Shaping a minibinder for an Algoriphagus response regulator

The target is a response regulator receiver domain-containing protein from Algoriphagus: MSISSQYHRLILVDDDPLVHFLVKKYLLVAGISIEVVSFHDGEEIFQYTSNNSDGNSVILLDLSMPVYSGWHFLNKFQVLDSKIKNRYKIYIMSSSIDPIDQQRVDEFEEILGFLPKPINDEILKKVLL

The starting binder has 63 residues: QHSSPYNRKRFKKLADQIQALREFYRYLMARPDDDSPEDREEILRYLGEIMQELMEAIASFRQ

Modelled complex:
């Protein structure tokens, strides 16, 4: 039996294809029904958010992507119209939490917290349900 | 070169990927109805890619 999320859409942003594979498998096995959109760098997700998508979305964001980092996205996202930003909630995916990163993250109203990698079904349930 | 931040970060990423695959494998072992040949084959493919990257990292470490 599938379970619907409080969000319309889950957006995965990570340069590592394994992260995308595992999250999608955990969603399937956990029976969570949600649209999944995948991006692999900070510029792709920025372009997506700047084009006024409908519905409430949650973004799982890796900060340490090459070329266009998660910080690249966050810095550009911060200056978007608040009506656009309010459609998105953001969790940072990290294998370790750097105190300096934590302080910078606190400057972003849309960031709800940190998720430890590897992302599993228990984490996805907490975020999505 | 042997202790560069690049190499430490590269090995950390590989260790994290291995841990993620171990956790998923354990998850499937506890749920045998969800275990599939397709998933096992993808796990093996990712392990092969990790092994290749590890071998490349070891080679660059020896330069």
């Amino acid at each position: 039996m599938s379970i619907s999320s409080q969000y319309h859409r889950l957006i995965l942003v990570d340069d590592d294809p394994l992260v995308h594979f595992l999250v999608k498998k955990y969603l399937l096995v956990a029976g969570i029904s949600i649209e999944v959109v995948s991006f692999h760098d900070g510029e792709e997700i920025f372009q997506y958010t700047s084009n006024n998508s409908d519905g409430n979305s949650v973004i799982l964001l890796d900060l340490s992507m090459p070329v266009y980092s998660g910080w690249h996205f966050l810095n550009k996202f911060q200056v978007l119209d608040s009506k656009i930003k309010n459609r998105y909630k953001i969790y940072i995916m990290s294998s370790s939490i750097d105190p300096i990163d934590q302080q910078r993250v606190d400057e972003f109203e849309e960031i709800l917290g940190f998720l430890p990698k590897p992302i599993n079904d228990e984490i996805l349930k907490k975020v999505l349900l | 070169q042997h202790s560069s931040p690049y190499n430490r970060k590269r090995f950390k990423k590989l260790a994290d990927q291995i841990q993620a695959l171990r956790e998923f494998y354990r998850y499937l072992m506890a749920r045998p109805d969800d275990d599939s040949p397709e998933d096992r084959e993808e796990i093996l493919r990712y392990l092969g890619e990790i092994m290749q990257e590890l071998m490349e990292a070891i080679a660059s470490f020896r330069q």

The site centers on a helical stretch of the target carrying Leu18, Phe21, Leu22, Lys25, Tyr26 and Val29, bordered by Asp15, Asp16, Ser95, Pro118 and Asp121. The binder meets it with two helices and their connecting loop. All structures and binding outcomes here are computed, not measured. Each candidate makes replacements in the template, the best design so far, and is compared with it.

1. Proline in place of Lys12 and serine in place of Ala20 are computed to be unfavorable. In the binder's first helix, Ala20 rests against the target's Pro118, which the more polar serine only grazes. Position 12 offers little contact either way, but proline could strain the helix.

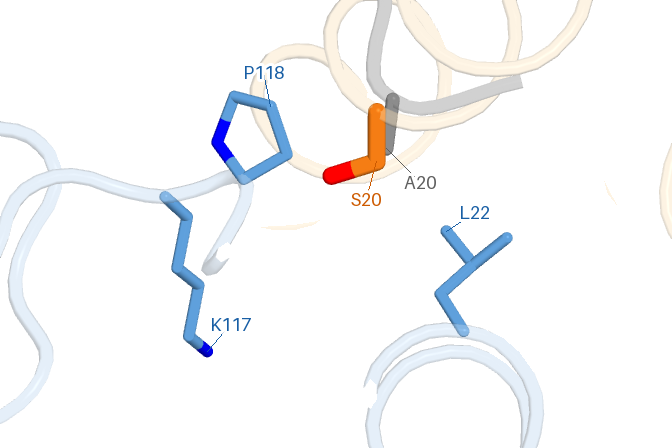
Serine replacing Ala20 near the target's Leu22, Lys117 and Pro118, with the old side chain gray, the new one orange and target residues blue. In every panel, a dashed line is a polar contact in that particular model; the text follows the consensus of the predictions, so the two can differ.

2. Serine in place of the binder's Asp16, with asparagine in place of Asp39, is computed to be neutral. A hydrogen bond to the target's Ser95 disappears, and the second helix's salt bridge to target Lys25 becomes a hydrogen bond. Neither charge seems essential, and the template stays.

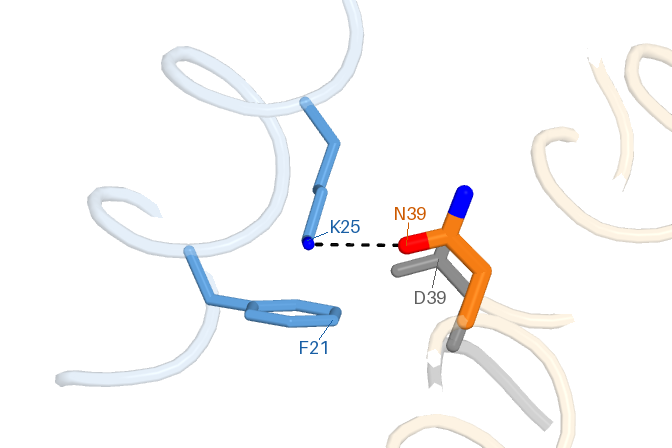
Asparagine replacing Asp39, with the target's Phe21 and Lys25.

3. Histidine in place of Gln1, phenylalanine in place of Tyr27 and leucine in place of Tyr46 leave predicted binding about level. Losing both tyrosine hydroxyls removes hydrogen bonds to the target's Asp121 and Pro17 backbone, but the nonpolar packing survives, which may be what counts. Position 1 makes no steady contact. The template is kept.

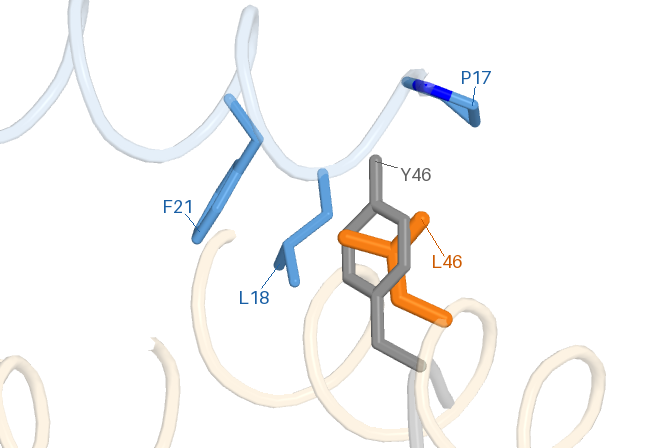
Leucine replacing Tyr46, with the target's Pro17, Leu18 and Phe21.

4. Arginine in place of Lys13, leucine in place of Gln17 and aspartate in place of Glu23 are computed to be strongly unfavorable. No reliable complex emerges, so the cause is uncertain. In the template, Gln17 donates a hydrogen bond to the target's Asp16, something a leucine side chain cannot do.

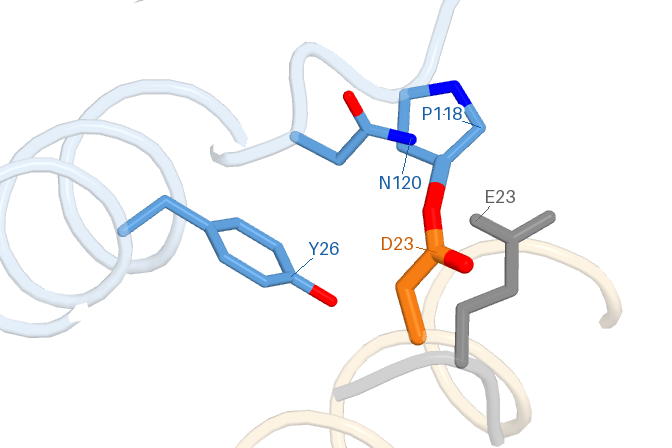
Aspartate replacing Glu23, with the target's Tyr26, Pro118 and Asn120.

5. With aspartate in place of Lys13, proline in place of the binder's Asp16 and leucine in place of Gln17, the computed effect is very unfavorable. The binding mode is unresolved. Lys13 normally pairs with the target's Asp15, which would probably repel an aspartate, and a mid-helix proline adds another hazard.

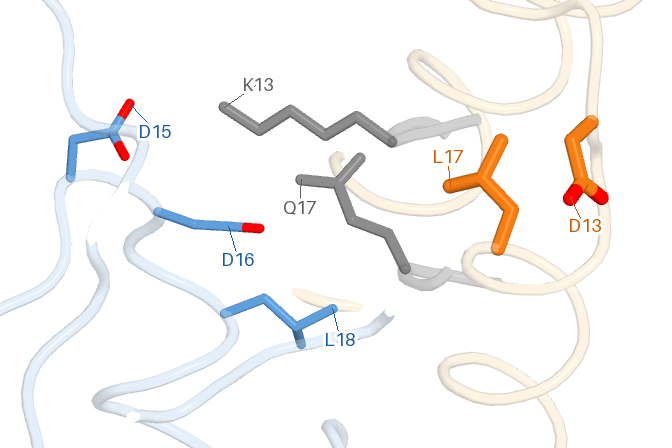
Leucine replacing Gln17 and aspartate replacing Lys13, with the target's Asp15, Asp16 and Leu18.

6. Threonine in place of Glu23 and alanine in place of Phe24 are computed to be unfavorable. The Phe24 ring spans the target's Leu22, Lys25 and Tyr26, whereas alanine touches Phe21 and Leu22. Although threonine finds new packing, the binder's Gln17 loses its contacts, suggesting that the helix shifts without the ring.

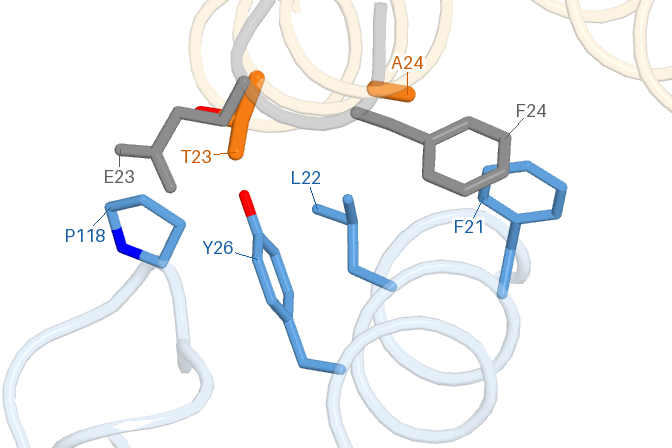
Alanine replacing Phe24 and threonine replacing Glu23, old binder overlaid on the new pose, with the target's Phe21, Leu22, Tyr26 and Pro118.

7. The computed effect is neutral for leucine in place of Lys12, serine in place of Leu21 and tyrosine in place of Asp34. Serine gives up most of the contact with the target's Leu18, while the loop tyrosine lies against target Val29, as aspartate did. A loss and a gain might cancel here. None is carried forward.

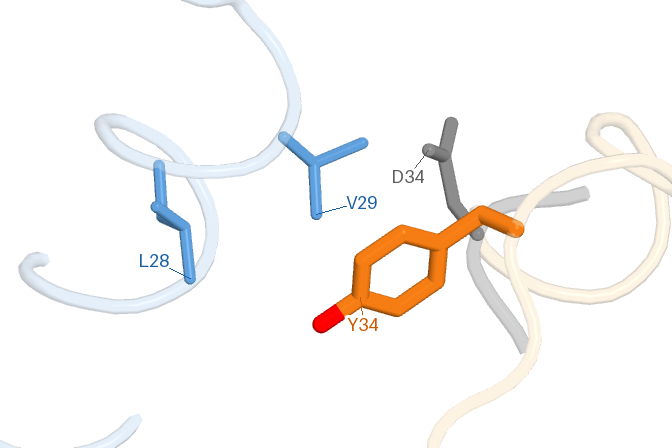
Tyrosine replacing Asp34, with the target's Leu28 and Val29.

8. Histidine in place of Lys13, valine in place of Ala20 and alanine in place of Glu23 are computed to be highly unfavorable. Without a dependable model, the reasons are guesses: mostly uncharged histidine is a weaker partner for the target's Asp15, and branched valine may crowd target Pro118.

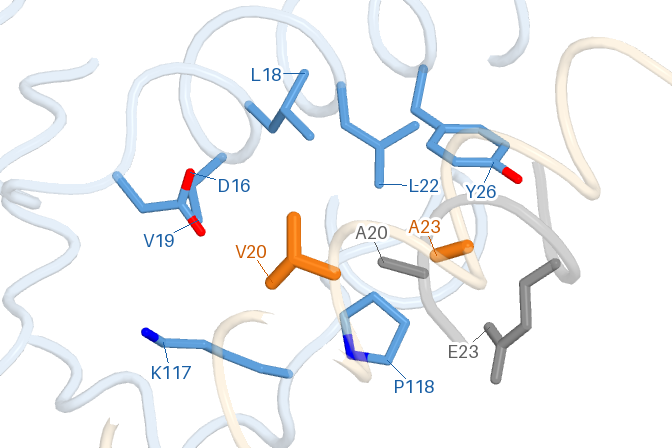
Valine replacing Ala20 and alanine replacing Glu23, with target residues including Leu18, Leu22, Tyr26 and Pro118.

9. Arginine in place of Lys13 and phenylalanine in place of Tyr27 are computed to be favorable. Arginine preserves the salt bridge to the target's Asp15, and phenylalanine keeps the packing against Tyr26, Val29 and Asp121. The hydroxyl's bond to Asp121 goes, but the binder's Arg31 now pairs with that aspartate, perhaps more than compensating. This candidate becomes the template.

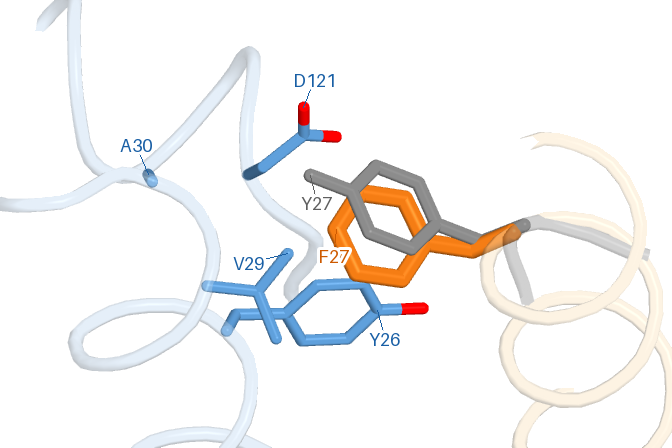
Phenylalanine replacing Tyr27, with the target's Tyr26, Val29, Ala30 and Asp121.

10. Aspartate in place of Glu23, tyrosine in place of Arg31 and alanine in place of Glu42 give a sharply unfavorable prediction. The complex cannot be placed with confidence. All three original side chains are long and reach the target, at Pro118, Asp121 and Phe21 respectively, so lost reach or lost charge could be responsible.

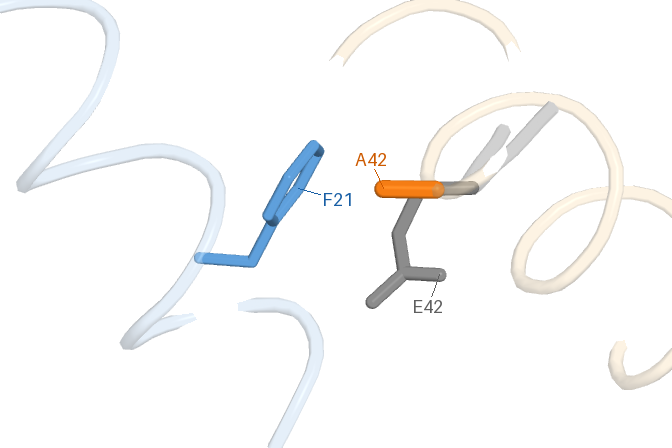
Alanine replacing Glu42, overlaid on the template's pose, with the target's Phe21.

11. Tyrosine in place of Asp34, leucine in place of Asp39 and methionine in place of Tyr46 are together computed to be favorable. Tyrosine covers the target's Val29, leucine lies along Lys25 without the former salt bridge, and methionine retains only the Phe21 contact. The binder's Arg31 lets go of Asp121, while its Arg13 adds a bridge to target Asp16 and its Leu21 reaches Leu22. Trading two acids for greasier residues plausibly suits this largely nonpolar surface. All three enter the template.

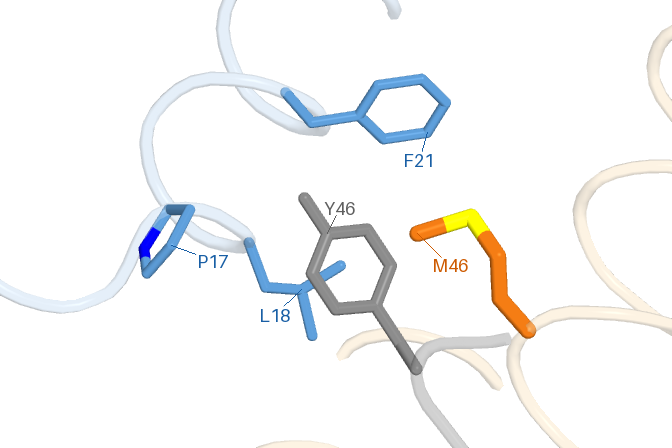
Methionine replacing Tyr46, with the target's Pro17, Leu18 and Phe21.

12. For threonine in place of Arg13 and phenylalanine in place of Leu39, the computed result is strongly unfavorable. Short, uncharged threonine loses both salt bridges to the target's Asp15 and Asp16. Phenylalanine, despite its size, only brushes Lys25 and Val29, so both positions lose contact.

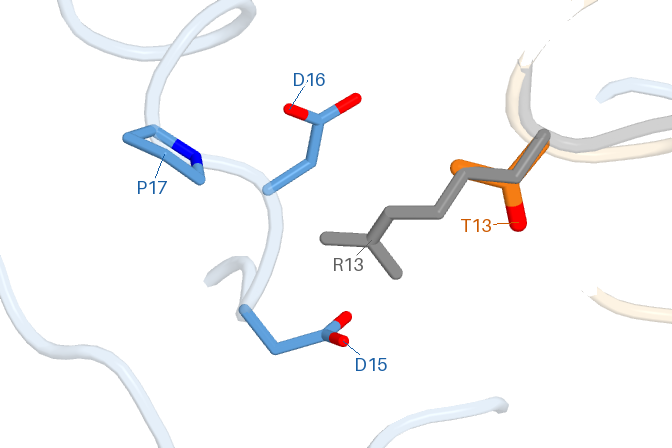
Threonine replacing Arg13, with the target's Asp15, Asp16 and Pro17.

13. Tryptophan in place of Leu21, methionine in place of Phe24 and asparagine in place of Arg31 are computed to be very unfavorable. No trustworthy structure is available to explain this. Tryptophan may be too bulky beside the target's Leu18 and Leu22, and methionine lacks the flat ring that Phe24 sets against Tyr26.

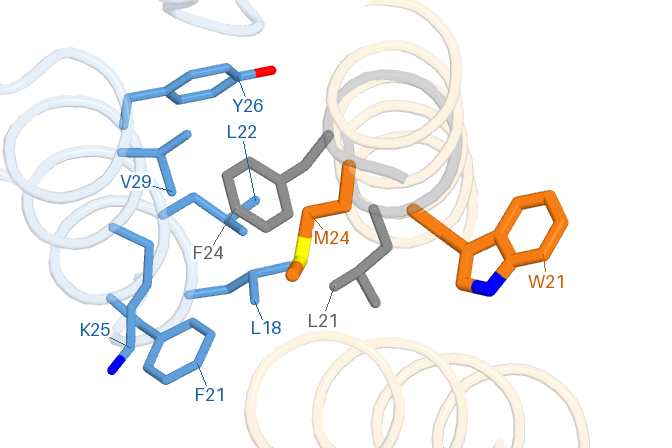
Methionine replacing Phe24 and tryptophan replacing Leu21, overlaid on the template's pose, with target residues including Leu18, Leu22, Lys25 and Tyr26.

14. Glutamate in place of Gln19, isoleucine in place of Phe27 and aspartate in place of Tyr34 produce a large unfavorable change in predicted binding. Isoleucine keeps the target's Tyr26 but misses Val29 and Asp121, and aspartate hardly reaches Val29. Uncovering that valine is a likely cost, while position 19 has little contact to lose.

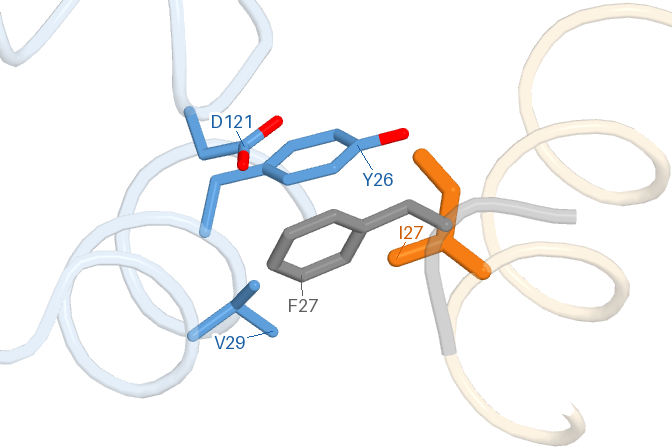
Isoleucine replacing Phe27, with the target's Tyr26, Val29 and Asp121.

15. Tryptophan in place of Gln17, isoleucine in place of Ala20 and isoleucine in place of Leu21 are computed to be strongly unfavorable. The pose is too uncertain to read, though extra bulk and branching may not fit where the first helix runs past the target's Asp16, Leu18 and Pro118.

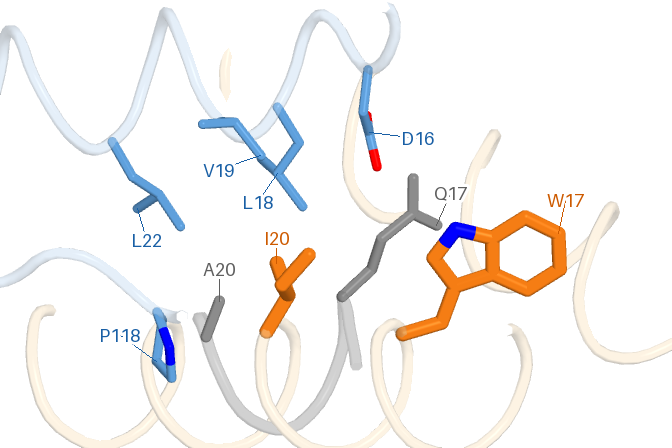
Isoleucine replacing Ala20 and tryptophan replacing Gln17, with target residues including Asp16, Leu18 and Pro118.

16. Isoleucine in place of Phe11, arginine in place of Pro37 and arginine in place of Glu53 are computed to be favorable. None steadily touches the target, so direct contacts do not explain the gain. Elsewhere, the binder's Leu28 picks up target Val29, and its Arg13 drops the bridge to Asp16. This becomes the template.

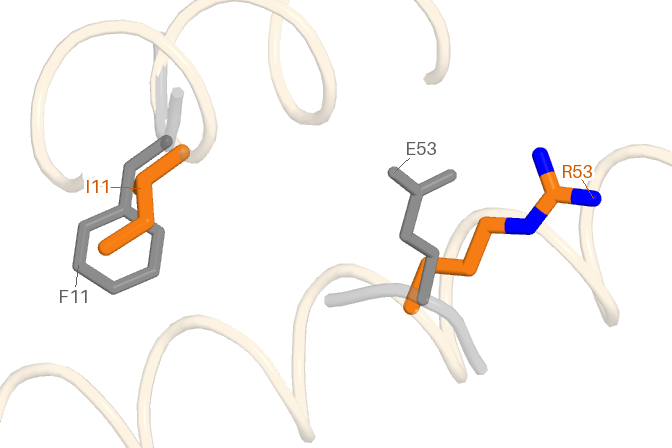
Isoleucine replacing Phe11 and arginine replacing Glu53, with no target residue close enough to draw.

17. Histidine in place of Gln1, serine in place of Asp33 and aspartate in place of Glu56 are computed to be neutral. These positions make no lasting target contact before or after, and the template stands.

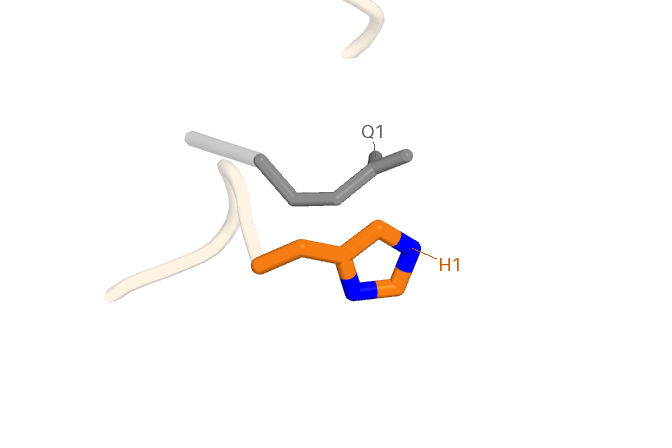
Histidine replacing Gln1, old binder overlaid on the new pose, with no target residue close enough to draw.

18. With valine in place of Glu23, alanine in place of Asp35 and glutamine in place of Ile58, the prediction is unfavorable. Valine still meets the target's Pro118, and the other two stay off the interface. The binder's Leu28 and Arg31 both leave target Val29, and Arg31's return to Asp121 apparently does not make up for it.

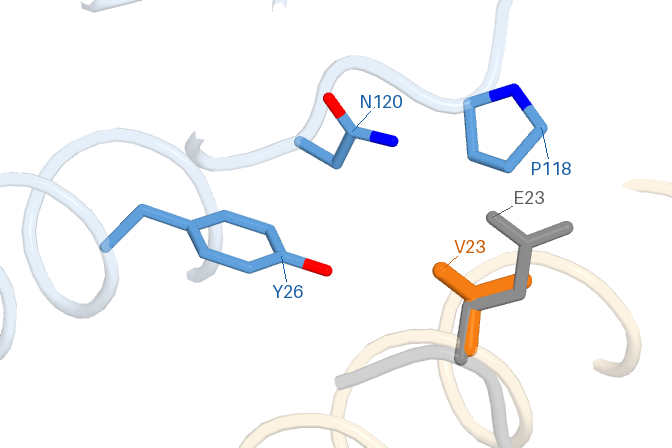
Valine replacing Glu23, with the target's Tyr26, Pro118 and Asn120.

The best design is candidate 16, which includes the replacements from candidates 9 and 11. It is predicted to bind far better than the start, with a confidently modelled interface: QHSSPYNRKRIKRLADQIQALREFYRFLMARPDYDSRELREEILRMLGEIMQRLMEAIASFRQ

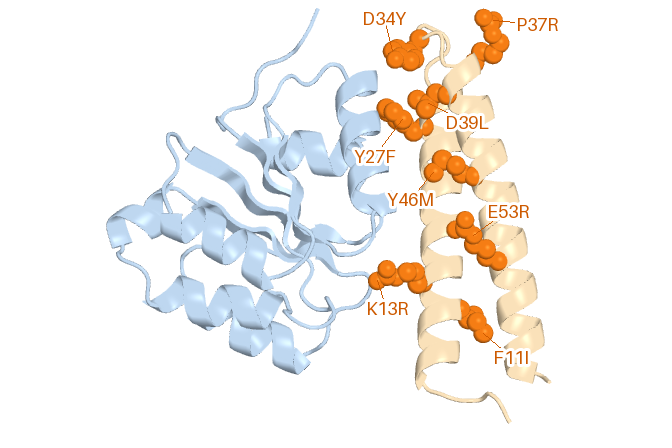
The final complex, target pale blue and binder pale orange, with side chains that differ from the start as orange spheres.

The predictions favor a mostly nonpolar interface with a polar anchor at one end, though grouped replacements make each preference an inference. At that end, the binder wants a long positive side chain at 13 for the target's Asp15, and glutamine at 17 for target Asp16. Small Ala20 and long Glu23 rest on target Pro118, with Leu21 against Leu18 and Leu22. Aromatic rings at binder positions 24 and 27 cover the target's Leu22, Lys25, Tyr26 and Val29, and the binder's Leu28, Arg31 and Tyr34 further enclose that valine. From the second helix, Leu39 lies along target Lys25, while Glu42 and Met46 meet Phe21.

The predictions argue against losing the charge at 13, putting bulky or greasy residues at 17, enlarging Ala20, removing the rings at 24 or 27, and placing proline within the first helix. A salt bridge to the target's Lys25 or Asp121 appears dispensable when the surrounding packing is good.